Biochemist: What is the target?

Structural biologist: It is a PqqD family protein from Alphaproteobacteria, possibly a single domain of it. The site combines a helical surface with neighboring strands and loops, and the binder is a nanobody. Every structure and outcome here is a prediction, and none rests on a binding measurement.

Biochemist: The target sequence is: MTAESNETNGAAPSGKLTISENALLEDMGDEAVILNINNERYYGLDRNGINFWTWLKEEGDVDKALARAVAAYDNVDADTLKKDLGVFVVELNNAGLLTFHEADS

The starting nanobody, our first reference, is: EVQLAESGGGLVEPGGSLRLSCAASGRIPRYNSMGWGRQAPGKQRELVATIDIYGITKYVDSVKGRFTISRDNAKNTVYLQMNSLKPEDTAVYYCNARYGGFLGEAEDSWGQGTQVTVSS

In silico complex, binder last:
């Protein structure tokens, strides 16, 4: 079986994940800043990014976080949210801010 | 690059209305926010209304209830309906597009501006 399930069809990562303990978020209301302690880089988030980060961290699972997004943005097409959340997850992974887990590992 | 083309400015009496339009063209990142800023003579430019791709709007207090921002994502166009205009609304109005809402440094593009003058 492919534990190496397509690390990037790019559009729709799924499954369990963990937000890095080395990612420190400071919420400033409508914006937040993430510091990656490992490389000392800073990243900005707007309100939507804060929401996605929060749901990913609380759920630990991309599909569950998507369900939260669909409920919260009831006027936004679910396929749009899935694509945007997917892009966000890939960006976090590329920045070293999360780890994917195999569902059956 | 993104190019922003504003229209709809003009001279209007107090209490009147204007509708501004801004069309974005070029390579537009999918996740973005569009909006309107204004700059009166001798003052710094201020964002007065924004709308993101999910339709979430923000307004400064001085325009709430009088201005309404909307967007057409298919046309990459944003509109500002300005009602109950006051002399204090006189300014050059600039279209704004902001990219980089998730991770990364946010970048702004600004249009060349359209004059709005509210005078008797």
């Amino acid at each position: 079986m492919t534990a190496e399930s397509n690390e990037t069809n790019g559009a729709a990562p799924s499954g369990k994940l963990t937000i890095s303990e080395n990612a420190l978020l400071e919420d400033m209301g409508d914006e937040a800043v993430i510091l990656n302690i490992n490389n000392e880089r800073y990243y900005g988030l707007d309100r939507n990014g804060i929401n996605f980060w929060t749901w990913l961290k609380e759920e630990g699972d991309v599909d569950k976080a998507l369900a939260r997004a669909v409920a919260a943005y009831d006027n936004v097409d679910a396929d749009t949210l899935k694509k945007d959340l997917g892009v966000f997850v890939v960006e976090l992974n590329n920045a070293g801010l999360l780890t994917f887990h195999e569902a059956d590992s | 690059e993104v190019q922003l083309a504003e229209s709809g400015g003009g001279l209007v009496e107090p209490g009147g209305s204007l509708r501004l339009s801004c069309a974005a063209s070029g390579r537009i990142p999918r996740y973005n926010s569009m909006g309107w800023g204004r700059q009166a003579p001798g003052k710094q430019r201020e964002l007065v209304a924004t709308i993101d791709i999910y339709g979430i709007t923000k307004y400064v207090d001085s325009v709430k209830g009088r201005f309404t921002i909307s967007r057409d994502n298919a046309k990459n166009t944003v509109y500002l309906q300005m009602n109950s205009l006051k002399p204090e609304d006189t300014a050059v109005y600039y279209c704004n597009a902001r990219y980089g809402g998730f991770l990364g440094e946010a970048e702004d593009s600004w249009g060349q501006g359209t004059q709005v003058t509210v005078s008797s």

Numbering runs sequentially along each chain, without an antibody scheme. The first round is Arg30Gly + Tyr31Ser in CDR1. What do the original residues touch?

Structural biologist: Arg30 lies against target Lys83 and forms a salt bridge with Asp84, while Tyr31 hydrogen-bonds to target Asp46 and Asn48. The pair scores below the reference, with no reliable binding pose. Shortening both side chains probably forfeits those polar contacts, though their shares cannot be separated.

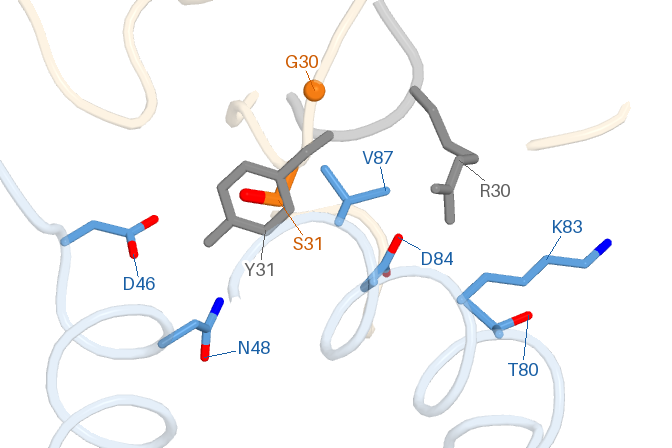
Arg30Gly + Tyr31Ser overlaid on the reference pose near target Asp46, Asn48 and Asp84, with old side chains gray, new ones orange and target residues blue. Throughout, dashed lines are the polar contacts of just the one model drawn; the text follows the consensus of the predictions, so the two can differ.

Biochemist: What about Tyr54Glu + Lys58Asn in CDR2?

Structural biologist: Tyr54 nestles among target Asn48, Phe52, Tyr73, Val76, Leu81 and Asp84, hydrogen-bonding to that aspartate. Lys58 pairs with target Asp30. The variant comes out far behind in the prediction, and its placement is uncertain. Plausible costs are a carboxylate in a largely hydrophobic pocket beside Asp84, and the lost salt bridge.

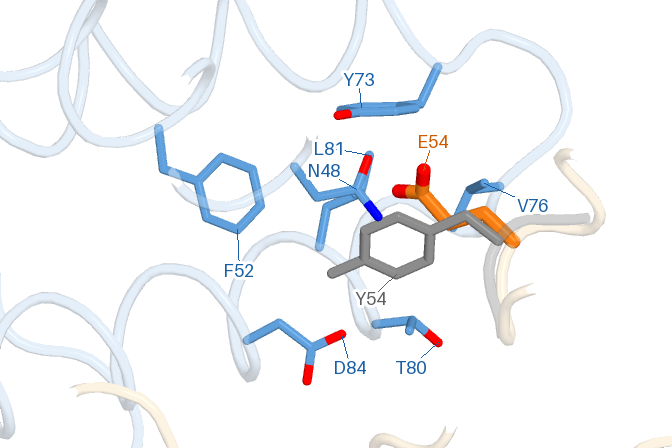
Tyr54Glu superimposed on the reference pose, among target Phe52, Tyr73, Leu81 and Asp84.

Biochemist: Next is Leu103Ile + Gly104Thr + Glu105Phe + Glu107Lys, all in CDR3.

Structural biologist: Leu103 rests on target Tyr43, Glu91 and Leu92, Gly104 grazes Tyr43 and Gly44, and neither glutamate has a lasting contact. The combination is computed to be favorable and becomes the reference. Ile103 adds target Leu45 and Phe88, with backbone hydrogen bonds to Gly44 and Glu91. Phe105 covers target Val33, Tyr42, Tyr43 and Gly44, whereas Thr104 only brushes Gly44 and Lys107 makes no steady contact. Burying more nonpolar surface may help, as may removing negative charge near an acidic target, but no single replacement can take the credit.

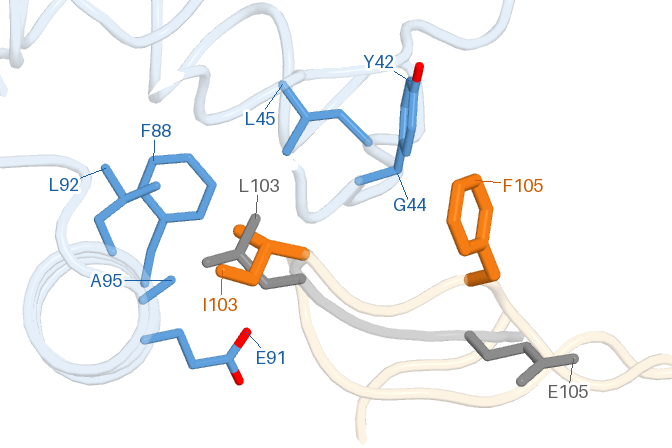
Leu103Ile and Glu105Phe with target Tyr42, Gly44, Leu45, Phe88 and Leu92.

Biochemist: And Phe102Trp, in the same loop?

Structural biologist: Phe102 sits against target Phe52, Asp84, Val87, Phe88 and Glu91, with a backbone hydrogen bond to Glu91. The replacement is predicted to boost binding and is carried forward. Trp102 keeps those contacts and also reaches target Asn48 and Gly49, suggesting that the larger ring fills this hollow between helices more completely. Meanwhile the binder's Arg30 switches its salt bridge from target Asp84 to Asp46.

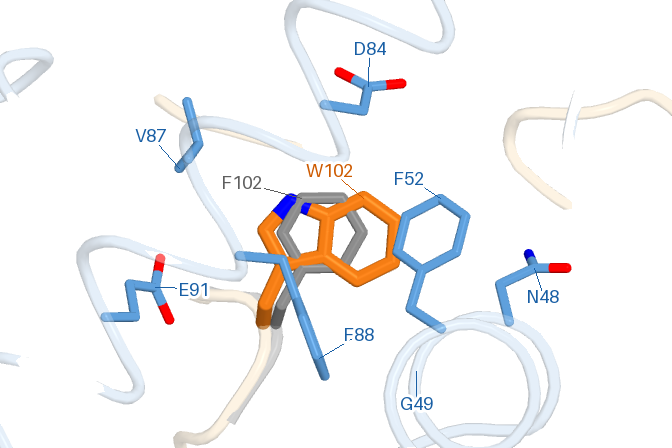
Phe102Trp amid target Asn48, Gly49, Phe52, Val87 and Phe88.

Biochemist: How does Tyr54Lys + Trp102Tyr fare?

Structural biologist: Tyr54 occupies the pocket by target Phe52, Tyr73 and Leu81, and Trp102 the adjoining hollow by Phe88. This round scores far below the reference and yields no trustworthy pose. Lysine could in principle pair with target Asp84, but it lacks a flat ring, and tyrosine covers less than tryptophan. Either change could be responsible.

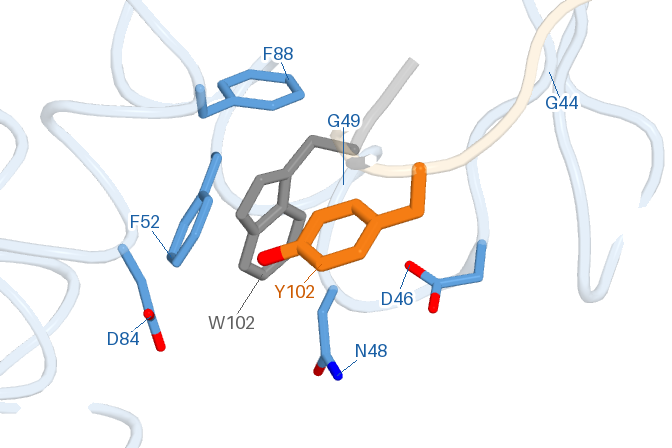
Trp102Tyr beside target Asn48, Phe52, Asp84 and Phe88.

Biochemist: Then comes Ile28Val + Gly101Lys.

Structural biologist: Ile28 in CDR1 has no stable contact, and Gly101 in CDR3 just skims target Glu91. The pair comes out ahead in the prediction and is the new reference. Lys101 now lies against Glu91, while Val28 remains off the interface. A positive side chain beside that acid is a reasonable explanation, although no salt bridge is modelled and the valine may contribute indirectly.

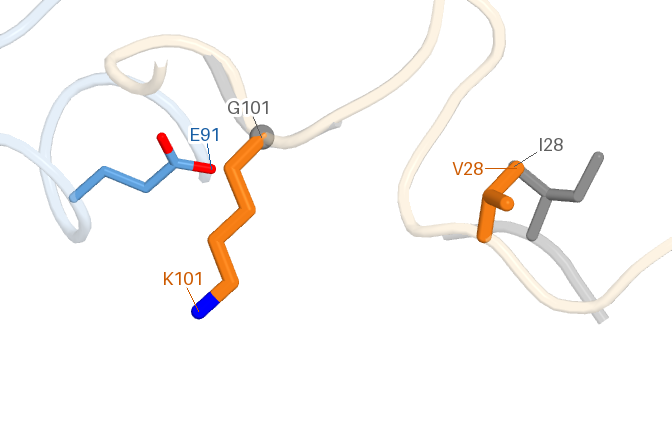
Gly101Lys and Ile28Val, shown with target Glu91.

Biochemist: What happens with Tyr54Trp alone?

Structural biologist: Tyr54 has its ring against target Phe52, Tyr73, Val76 and Leu81, and its hydrogen bond to Asp84. Tryptophan is computed to be strongly unfavorable, leaving the complex without a dependable pose. Aromatic character is apparently not enough here: the indole may be too bulky, and it cannot put a donor where tyrosine holds its hydroxyl.

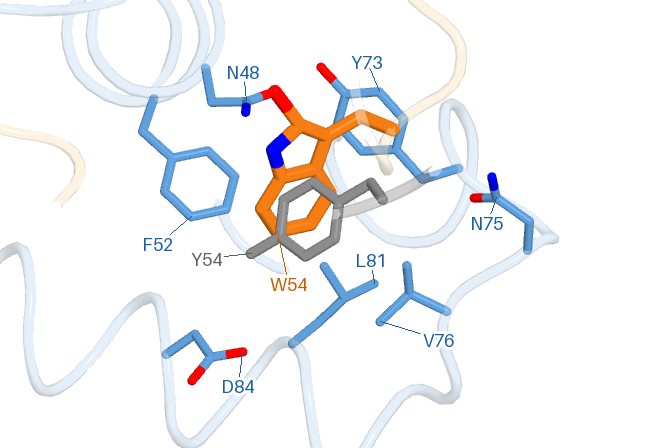
Tyr54Trp among target Phe52, Tyr73, Val76, Leu81 and Asp84.

Biochemist: How about Asn32His + Ala106Pro?

Structural biologist: Asn32 in CDR1 hydrogen-bonds to target Asp46, and Ala106 in CDR3 has no regular partner. The variant scores about level with the reference, which stays in place. His32 makes the same hydrogen bond and Pro106 remains out of contact, so one donor seems to stand in for another.

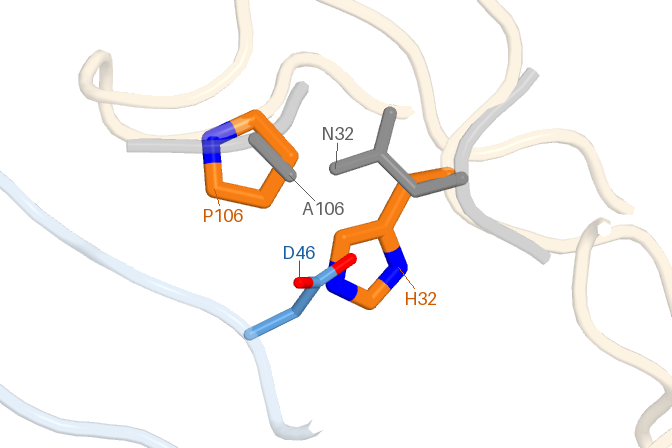
Asn32His and Ala106Pro, shown with target Asp46.

Biochemist: The next round is Tyr54Val + Lys58Leu + Ile103Tyr + Thr104Ser.

Structural biologist: Tyr54 fills its pocket, Lys58 pairs with target Asp30, Ile103 tucks between target Leu45, Phe88 and Leu92, and Thr104 brushes Gly44. Together the replacements are predicted to diminish binding greatly, and no clear pose emerges. A ring and a salt bridge are lost, and tyrosine may crowd position 103, but these effects cannot be disentangled.

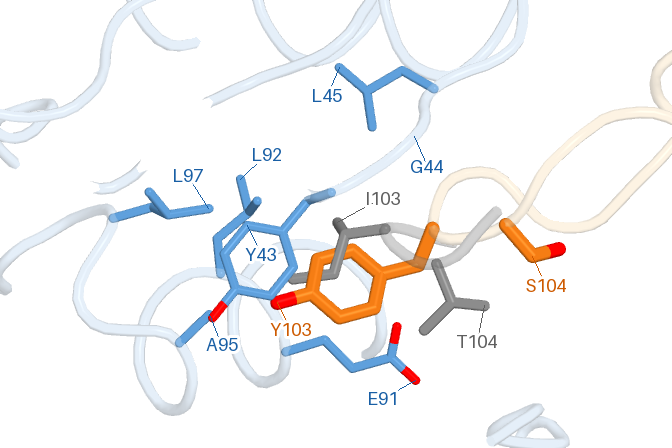
Ile103Tyr and Thr104Ser near target Tyr43, Gly44, Leu45 and Leu92.

Biochemist: And Asn32Ser + Asp52Glu + Tyr54Asn + Phe105Leu?

Structural biologist: The binder's Asn32 and Asp52 hydrogen-bond to target Asp46 and Asn48 respectively, Tyr54 sits in its pocket, and Phe105 covers the strands around target Tyr42. The set comes out far behind in the prediction, with no settled placement. The substitutions at 32, 52 and 105 look conservative, yet hydrogen bonds depend on reach, and both aromatic rings are gone as well.

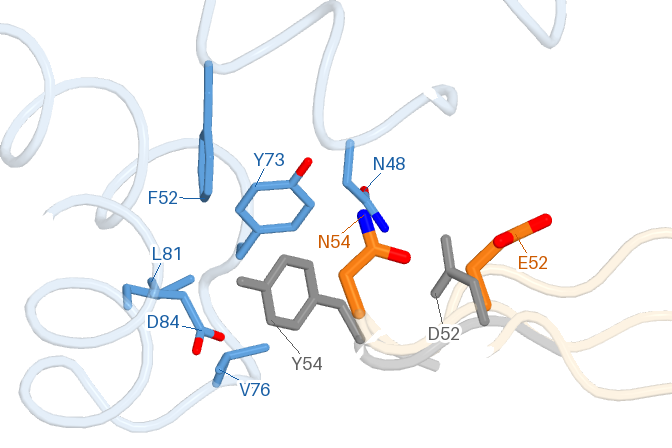
Tyr54Asn and Asp52Glu laid onto the reference pose, near target Asn48, Phe52 and Asp84.

Biochemist: What does Tyr54Asp do by itself?

Structural biologist: It replaces the ring touching target Phe52, Tyr73 and Leu81, and the hydroxyl facing Asp84. The result scores far below the reference, and the pose is unresolved. Aspartate is probably too short to fill the pocket, and it brings negative charge toward another acid.

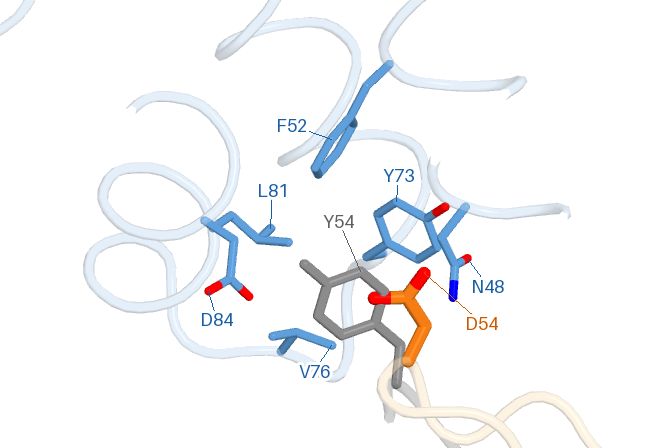
Tyr54Asp overlaid on the reference pose, with target Phe52, Tyr73, Leu81 and Asp84.

Biochemist: Consider Tyr54Met + Lys101Phe.

Structural biologist: Tyr54 makes the same pocket contacts, and Lys101 leans on target Glu91. This pair is computed to be very unfavorable and has no convincing pose. Methionine is hydrophobic but offers neither a ring nor a donor for target Asp84, and phenylalanine removes the positive charge beside Glu91. Both could matter.

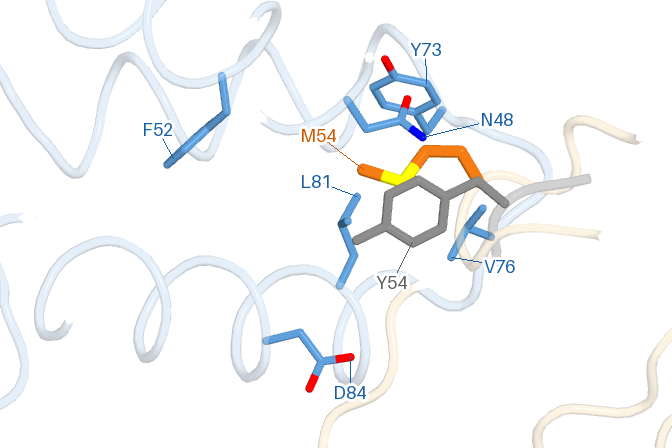
Tyr54Met among target Phe52, Val76, Leu81 and Asp84.

Biochemist: What about Tyr54Gly?

Structural biologist: This removes the whole side chain that spans target Phe52, Tyr73, Val76, Leu81 and Asp84. It is predicted to diminish binding sharply, and the binder cannot be placed reliably. Glycine adds no bulk or charge, so the missing tyrosine contacts are the likely cause, perhaps along with a looser loop.

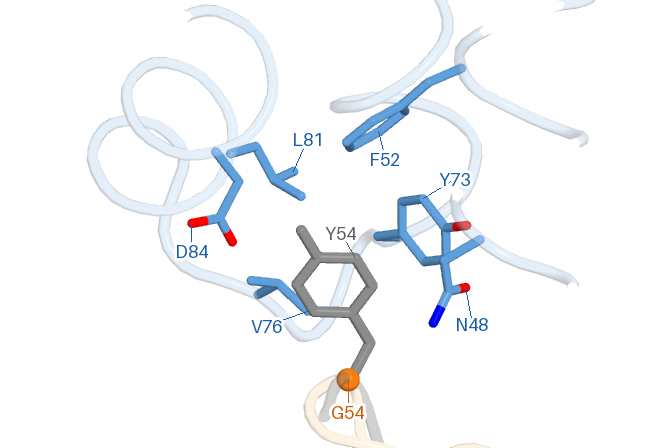
Tyr54Gly superimposed on the reference pose, by target Phe52, Tyr73, Leu81 and Asp84.

Biochemist: Next is Asp52Asn + Tyr54Phe + Lys101Arg + Phe105Lys.

Structural biologist: The binder's Asp52 bonds to target Asn48, Tyr54 to Asp84, Lys101 touches Glu91, and Phe105 lies over Val33 and Tyr42. The variant comes out far behind in the prediction, without a credible pose. Phe54 lacks only the hydroxyl, so it is tempting to blame that hydrogen bond. However, Lys105 also puts a charge on a nonpolar patch, and the round does not isolate the hydroxyl's value.

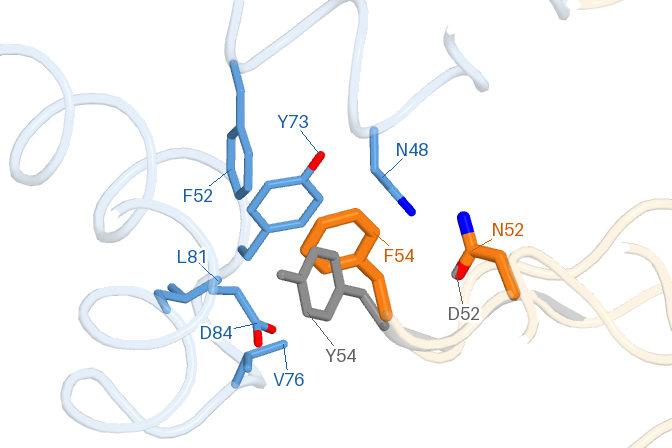
Tyr54Phe and Asp52Asn laid onto the reference pose, near target Asn48, Phe52 and Asp84.

Biochemist: How does Asp52Arg + Ile103Glu turn out?

Structural biologist: The binder's Asp52 hydrogen-bonds to target Asn48, and Ile103 contacts target Tyr43, Leu45, Phe88, Glu91 and Leu92. The pair scores far below the reference, and its binding mode is indeterminate. Glutamate would bury a charge among hydrophobic residues close to Glu91, while arginine may be too long for the contact with Asn48.

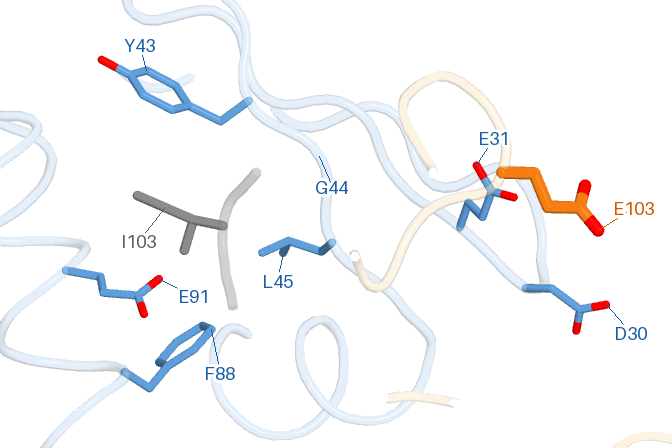
Ile103Glu overlaid on the reference pose, with target Tyr43, Leu45, Phe88 and Glu91.

Biochemist: And Asp52Tyr alone?

Structural biologist: The binder's aspartate has that hydrogen bond to target Asn48. Replacing it is computed to be unfavorable. Tyr52 finds no persistent contact, so the ring seems to give up a well-placed polar interaction and gain nothing in return.

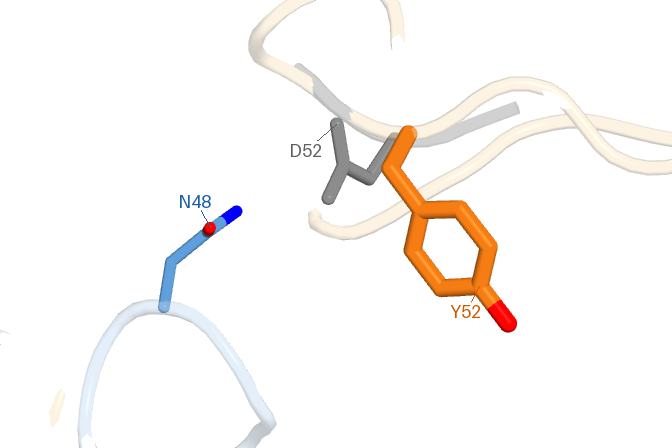
Asp52Tyr next to target Asn48.

Biochemist: What about Phe105Pro?

Structural biologist: Phe105 lies across target Val33, Tyr42, Tyr43 and Gly44. With proline, the design comes out behind in the prediction. Pro105 holds no steady contact with the target, which suggests that the phenyl ring's coverage of the strands contributes, though proline could also distort the loop.

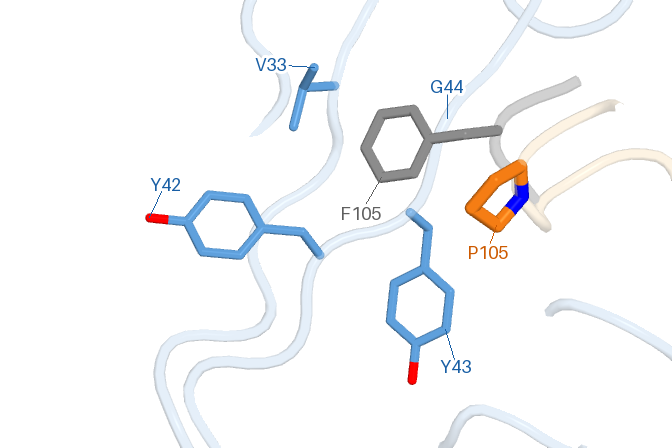
Phe105Pro by target Val33, Tyr42, Tyr43 and Gly44.

Biochemist: And Tyr54Thr + Phe105Arg?

Structural biologist: Tyr54 fills the pocket beside target Asp84, and Phe105 covers the patch around target Tyr42. The combination is predicted to diminish binding severely, with no well-defined pose. Threonine has a hydroxyl but probably too little reach, and arginine trades a nonpolar ring for a charge.

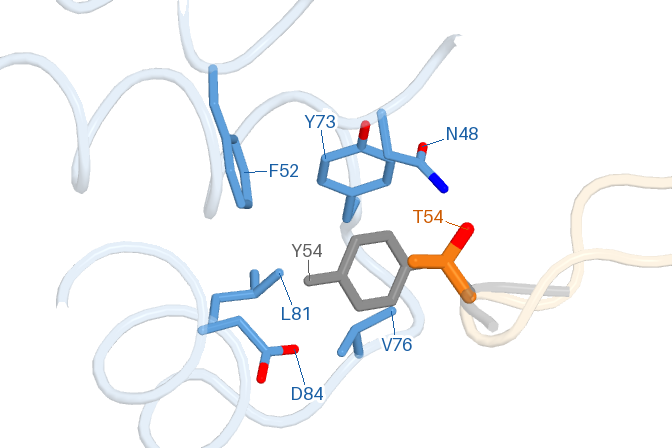
Tyr54Thr superimposed on the reference pose, among target Phe52, Tyr73, Leu81 and Asp84.

Biochemist: Which design is best overall?

Structural biologist: The reference from round six, carrying Ile28Val + Gly101Lys + Phe102Trp + Leu103Ile + Gly104Thr + Glu105Phe + Glu107Lys. It scores far above the starting nanobody, and its interface is predicted with confidence.

Its sequence is: EVQLAESGGGLVEPGGSLRLSCAASGRVPRYNSMGWGRQAPGKQRELVATIDIYGITKYVDSVKGRFTISRDNAKNTVYLQMNSLKPEDTAVYYCNARYGKWITFAKDSWGQGTQVTVSS

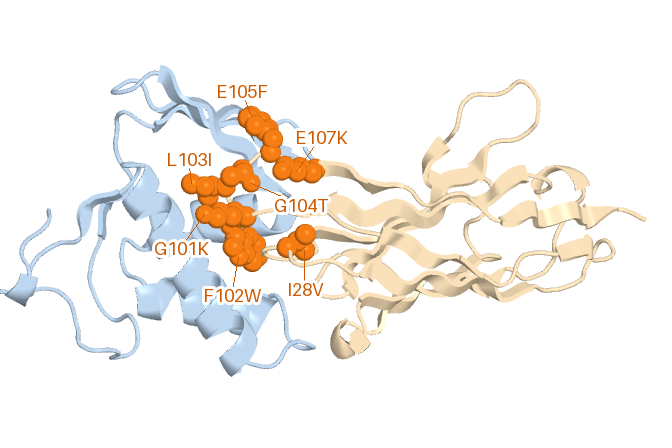
The whole final complex, with the target pale blue, the binder pale orange and side chains that differ from the start as orange spheres.

Biochemist: So what does this target want from a binder?

Structural biologist: The predictions favor tyrosine at binder position 54, with its ring against target Phe52, Tyr73, Val76 and Leu81 and a hydrogen bond to Asp84. Every variant lacking it falls far behind, including the lone changes to tryptophan, aspartate and glycine. In CDR3 they favor tryptophan at 102, by target Phe52 and Phe88, and phenylalanine at 105, over the strands. Between them, isoleucine at 103 fits against target Leu45 and Leu92, with its backbone bonded to Gly44, although it is never changed alone.

Around this core, the best model answers the target's acids with positive side chains: binder Arg30 with Asp46, Lys58 with Asp30, Arg98 with Glu31 and Lys101 beside Glu91. Their individual worth is not isolated. Binder Asp52 is favored opposite target Asn48, and either asparagine or histidine at 32 appears to serve target Asp46.

The predictions argue against replacing Tyr54, putting a bulky ring at binder position 52 or placing proline at 105. Less directly, since the evidence comes from combined replacements, they also discourage charges at 103 and 105, where the target offers mainly nonpolar surface.